Minibinder design against MraZ

The target was MraZ, a bacterial transcriptional regulator, and the starting binder was a 94-residue protein with three helices.

Target sequence: MFSGRYNHSIDDKGRVKVPQKIKDSLVSVYDNTAIVITNLDKCLVAYPTEEWRKLEEKALKLPSMQKNVLEFLRYFFSGAEEVEFDKMDRMHISQSLKISGNLNKEVVFVGIINRFEIWDRDLWDANFEGAKSNFESIAATMSQVGF

Starting binder: SEQELKNTLSAIVAFLQFLLGELIEIRENPDLDPKEVDEFLSDAEAVLKENIDDADEAIEELEDPENIEFAKRLKALTERFLAVVRRMMEELKQ

The site on MraZ included a helical stretch from W124 to V145, the terminal F147, the segment around I113, M1 and R5 near the N terminus, and the helical lysines K54 and K58. Binder helix 1 ran across most of this surface, helix 2 lay by target M1, I113 and K54, and helix 3 followed the C-terminal stretch.

All structures and binding effects described here came from computational prediction, and none was measured at the bench. Each round was compared with the incumbent, the best design up to that point.

Round 1. V13I/F70L was predicted to be harmless, and the starting design remained the incumbent. In helix 1, the longer I13 kept valine's contacts with target A131 and N134 and also reached F135. In helix 3, L70 covered target F128, K132 and F135 as phenylalanine had, suggesting that an aromatic ring was not essential there.

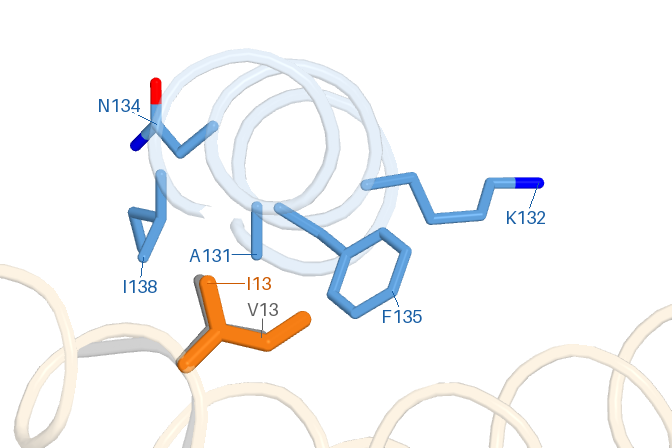
V13I near target A131, N134 and F135, with the old side chain in gray, the new one in orange and target residues in blue. The close-ups each come from a single predicted structure, whose polar contacts are dashed; some don't hold up in repeat predictions, and the text doesn't count them.

Round 2. K6M/T8A, in helix 1, was predicted to be very harmful and was discarded. M6 still lay against target F128, but A8 lacked the hydroxyl that had hydrogen-bonded to target R5 and hardly reached that residue. Binder Q3 and L9 also lost their packing on target D125 and F128. The missing bond may have loosened this end of the helix, though K6M could have contributed.

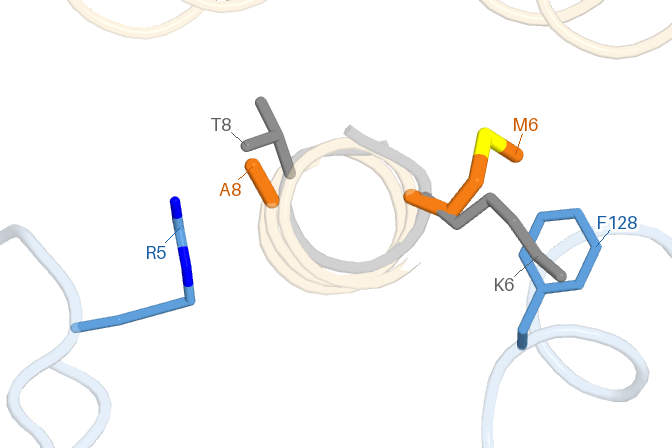
K6M and T8A with target F128 and R5.

Round 3. The helix 3 pair R73F/L77R was predicted to be harmful and was dropped. F73 stayed against target F135 but could not keep arginine's salt bridge to E136. R77 held on to target F135 and A139, exchanging I138 for M142. Removing an ion pair while placing a charge on a nonpolar patch probably explained the decline.

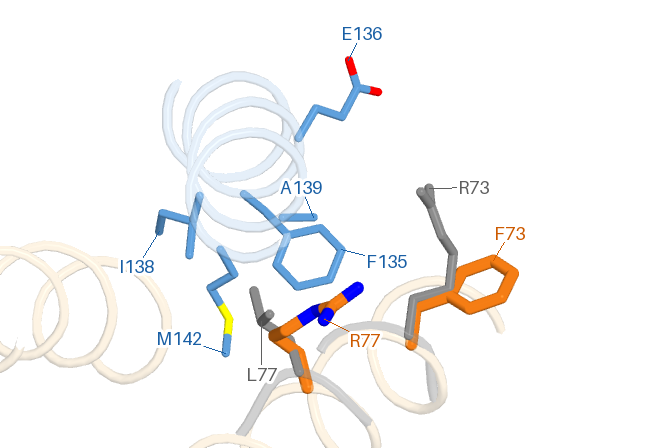
L77R and R73F with target F135, E136, I138, A139 and M142.

Round 4. E25Y/N51Y was predicted to be helpful and became the incumbent. In helix 1, Y25 rested against target K58, as glutamate had, and its ring may have offered a broader surface to the lysine's aliphatic chain. Position 51, in helix 2, had no consistent target contact before or after. The contacts did not explain the gain or show which substitution produced it.

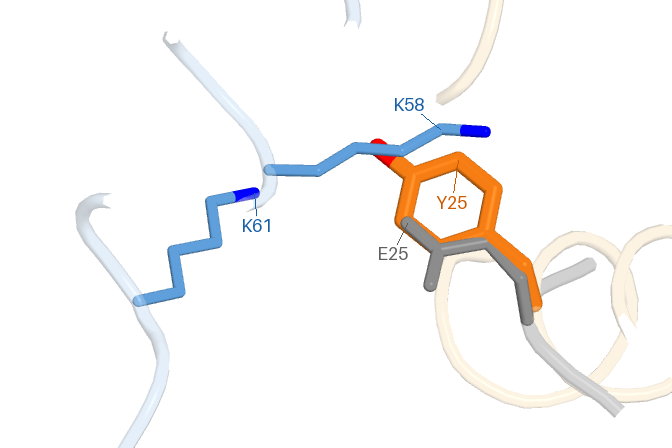
E25Y beside target K58 and K61.

Round 5. With T8S/L9V, the change was predicted to be harmless, and the incumbent stood. S8 preserved the hydrogen bond to target R5, and the smaller V9 still met target F128. Together with round 2, this suggested that threonine's hydroxyl mattered more than its methyl group at binder position 8.

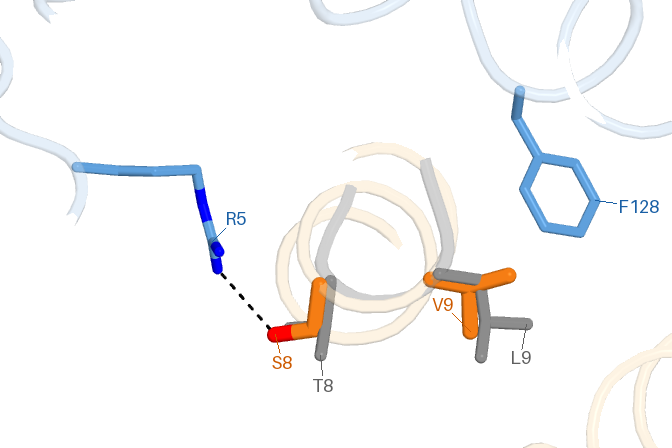
T8S and L9V with target R5 and F128.

Round 6. V47W/L74I was predicted to be strongly harmful and was rejected. In helix 2, valine had touched only target M1, whereas W47 spread over M1, F2, S3 and I113. In helix 3, I74 kept leucine's contact with target F135, while elsewhere binder L16 came away from target I138. The bulky indole may have shifted the binder, or the beta-branched isoleucine may have fitted its helix poorly.

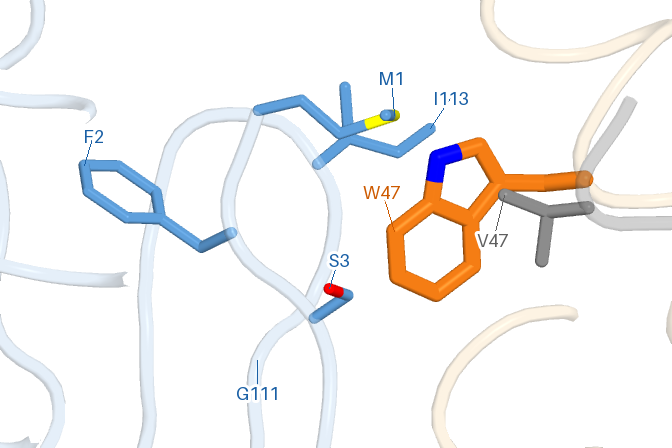
V47W among target M1, F2, S3 and I113.

Round 7. Y25R/R27Q, both in helix 1, was predicted to be harmful, so Y25 and R27 stayed. R25 still packed against target K58 but brought a like charge close to it. Q27 retained contact with target F147 and lost arginine's hydrogen bond to the V145 backbone. Repulsion and the lost bond were both plausible causes.

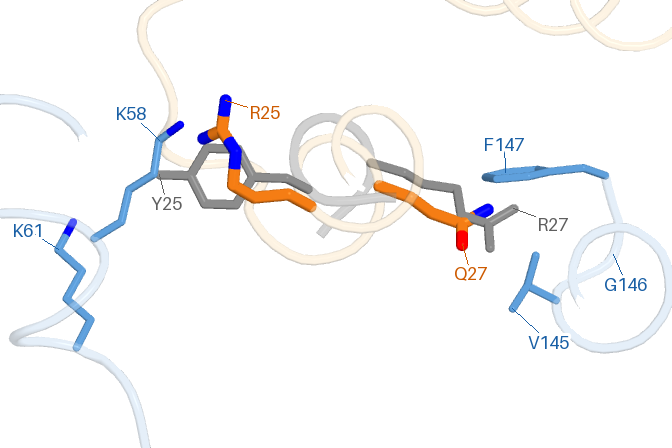
R27Q and Y25R with target V145, F147 and K58.

Round 8. L20F/F70H was predicted to be very harmful and was not kept. Leucine at helix 1 position 20 had sat among target I138, T141 and F147. The phenylalanine reached M142 and V145 but left I138, as did binder L16. H70 had the same target neighbors as F70, with a more polar ring. Crowding at position 20 or a poorer nonpolar match at position 70 could have been responsible.

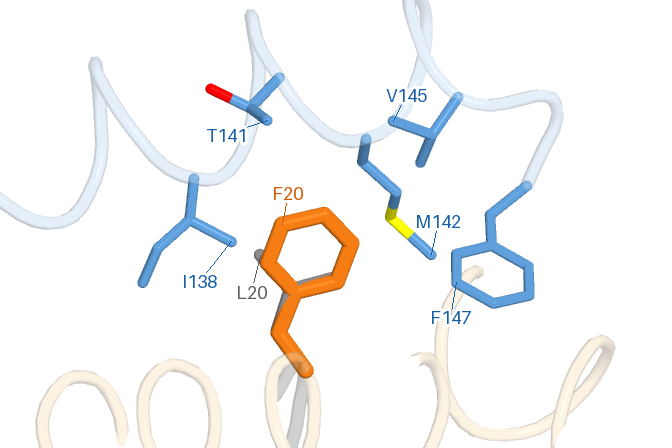
L20F with target I138, T141, M142, V145 and F147.

Round 9. S10N/I24V, in helix 1, was predicted to be harmless but did not displace the incumbent. Serine had only grazed the target, whereas N10 hydrogen-bonded to the backbone of target W124 and F128 and packed against both, as well as N127. The shorter V24 kept target F147 but lost V145. The gain and loss may have offset each other, or neither mattered much.

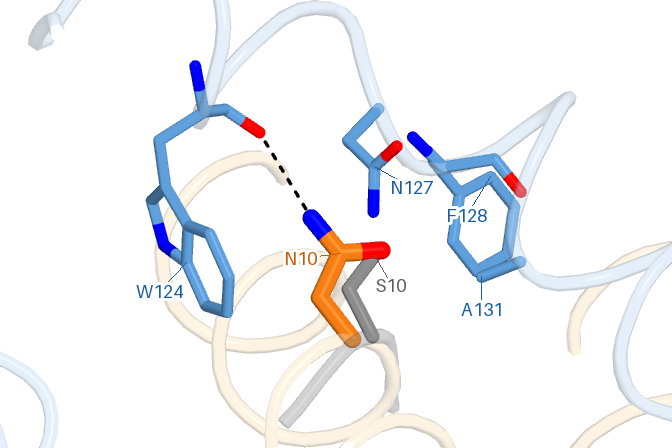
S10N near target W124, N127, F128 and A131.

Round 10. V47E/F70Y was predicted to be harmless too, leaving the incumbent unchanged. E47 gave up valine's packing on target M1 and only brushed S3, which suggested that the M1 contact was dispensable here. Y70 lay against target F128, K132 and F135, its ring apparently doing the same job as phenylalanine's.

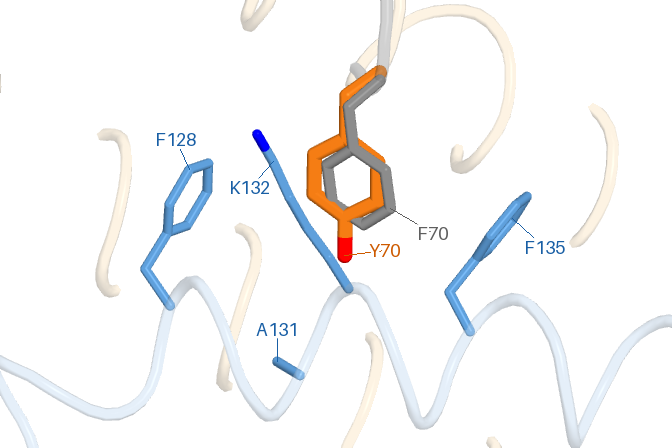
F70Y with target F128, A131, K132 and F135.

Round 11. L9F/F70Y was predicted to be harmless and was not carried forward. F9 replaced leucine against target F128, and Y70 again preserved the contacts of F70. Binder N67 lost its contact with target F128, while V13 gained one with F135. With valine also tolerated earlier, position 9 appeared to accept nonpolar side chains of quite different sizes.

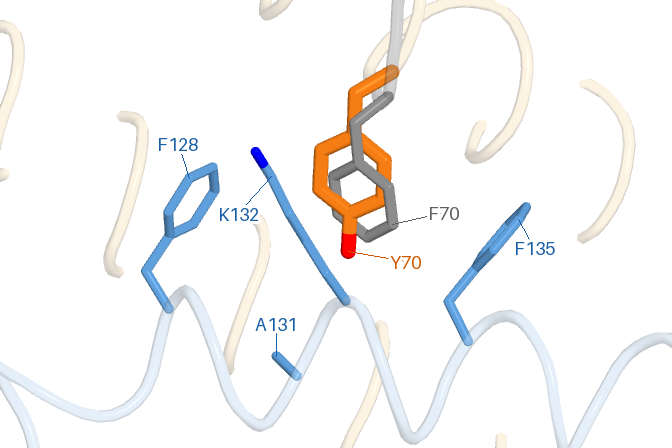
F70Y beside target F128, K132 and F135.

Round 12. A14N/F18Q, in helix 1, was predicted to be helpful and joined E25Y/N51Y in the new incumbent. Alanine had made no stable target contact, whereas N14 hydrogen-bonded to target E117. F18 had packed on target I112, I113 and R115, and Q18 kept I112 while hydrogen-bonding to R115 and E117. Binder E22 also gained a salt bridge to target R115, and binder F15 reached target I112. Amides probably suited these charged strand residues better than nonpolar groups did, although neither substitution was tried alone.

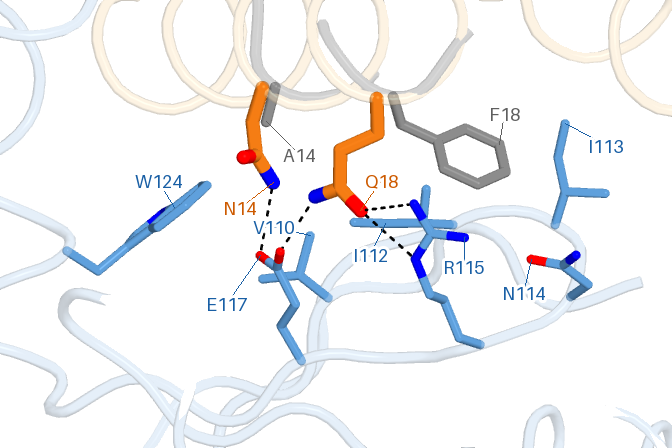
F18Q and A14N with target I112, I113, R115 and E117.

Round 13. A11H/F70N was predicted to be severely harmful and was discarded. Alanine in helix 1 had fitted against target R5 and W124. H11 added G4, V110 and a hydrogen bond to the G111 backbone, while N70 lost target F128 and K132, retaining only F135. Binder Q18 lost its bond to target E117, and binder E22 its salt bridges to target K58 and R115. Histidine may have pushed helix 1 out of place, and asparagine was probably too small and polar for the aromatic patch.

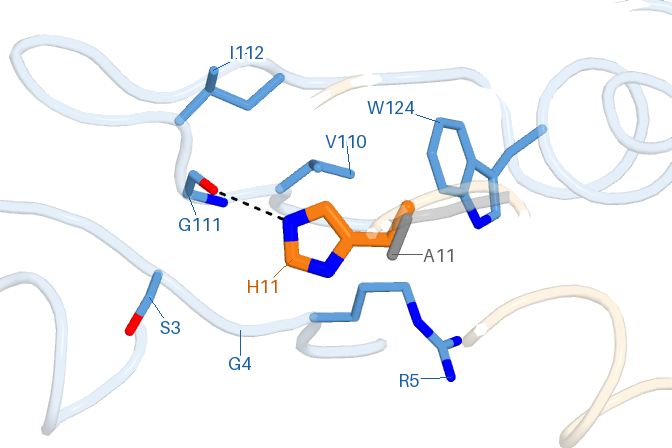
A11H among target G4, R5, V110, G111 and W124.

Round 14. D43L/M88V was predicted to be very harmful, and the incumbent was retained. In helix 2, L43 touched target M1 just as aspartate had, while position 88 in helix 3 had no persistent target contact with either residue. Binder A11, N14 and F15 lost contacts with target W124, E117 and I112, respectively. This hinted at a shift of helix 1, but the contacts at the substituted positions did not explain it.

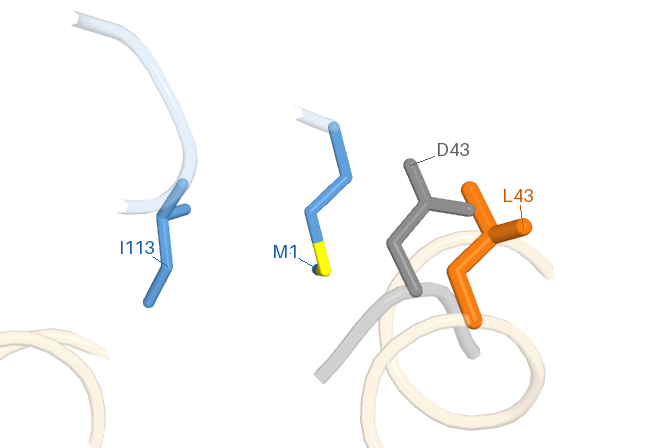
D43L near target M1 and I113.

Round 15. Q17A/D43M was predicted to be harmful and was set aside. A17 in helix 1 still met target I138, with less side chain to offer. M43 stayed on target M1, but binder V47 lost its contact there. Both nonpolar replacements of D43 had appeared in poorer designs, so its carboxylate may have been useful, though neither round isolated it.

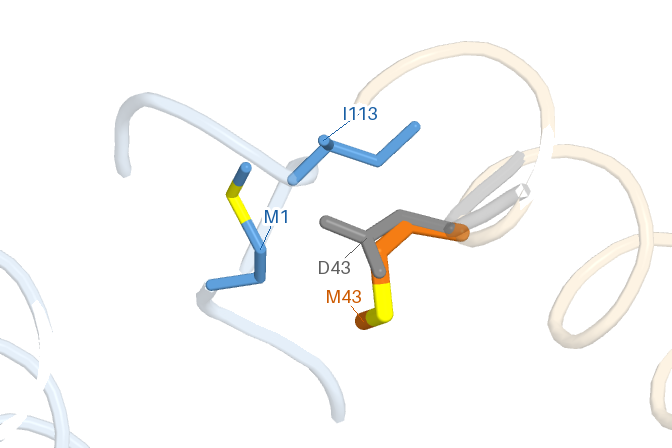
D43M near target M1 and I113.

Round 16. P34K/F81M was predicted to be harmless, and the incumbent stayed. Neither proline nor lysine at helix 2 position 34 engaged the target consistently. In helix 3, M81 kept phenylalanine's contact with target M142 but lost I138. Binder L77 gained a contact with target M142, perhaps making up some of the nonpolar packing.

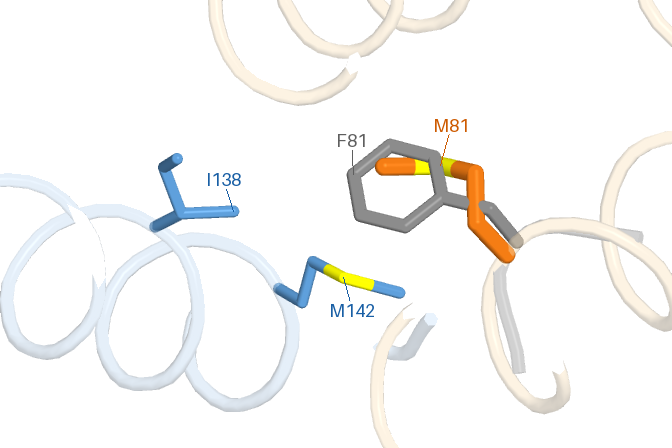
F81M with target I138 and M142.

The best design overall was the incumbent from round 12, carrying A14N/F18Q/E25Y/N51Y. It was predicted to be a large improvement on the start, and its interface was modelled with confidence.

Final binder: SEQELKNTLSAIVNFLQQLLGELIYIRENPDLDPKEVDEFLSDAEAVLKEYIDDADEAIEELEDPENIEFAKRLKALTERFLAVVRRMMEELKQ

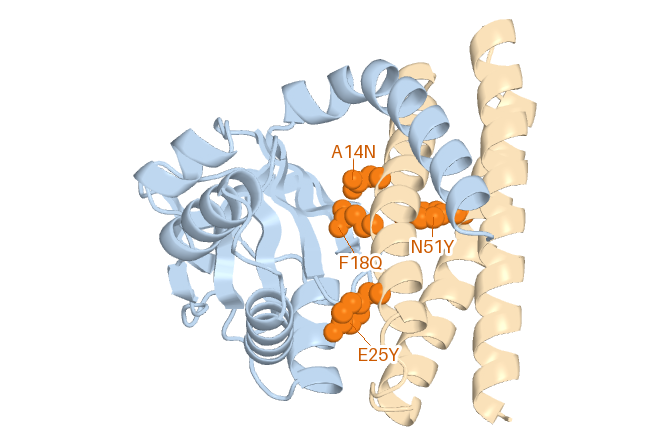
The final complex, with the target in pale blue, the binder in pale orange and side chains that differ from the start as orange spheres.

The predictions favored nonpolar cover along the target's C-terminal stretch, supplied by binder L9, V13, L20, F70, L74, L77 and F81 against target F128, A131, F135, I138 and M142, with L23, I24 and V84 around target F147. Position 9 tolerated valine or phenylalanine, and position 70 leucine or tyrosine. Polar groups were favored where the target offered partners: amides at binder 14 and 18 for target E117 and R115, a hydroxyl at 8 for target R5, and arginines at 27 and 73 for the target's V145 backbone and E136. Tyrosine at 25, beside target K58, was favored together with Y51.

The predictions disfavored designs with bulky rings at binder 11, 20 or 47, a positive charge at 25 or 77, histidine or asparagine at 70, or a nonpolar residue at 43. Each of these cautions rested on paired substitutions. Extra contacts at a substituted position did not by themselves signal better predicted binding, particularly when existing ones were lost elsewhere.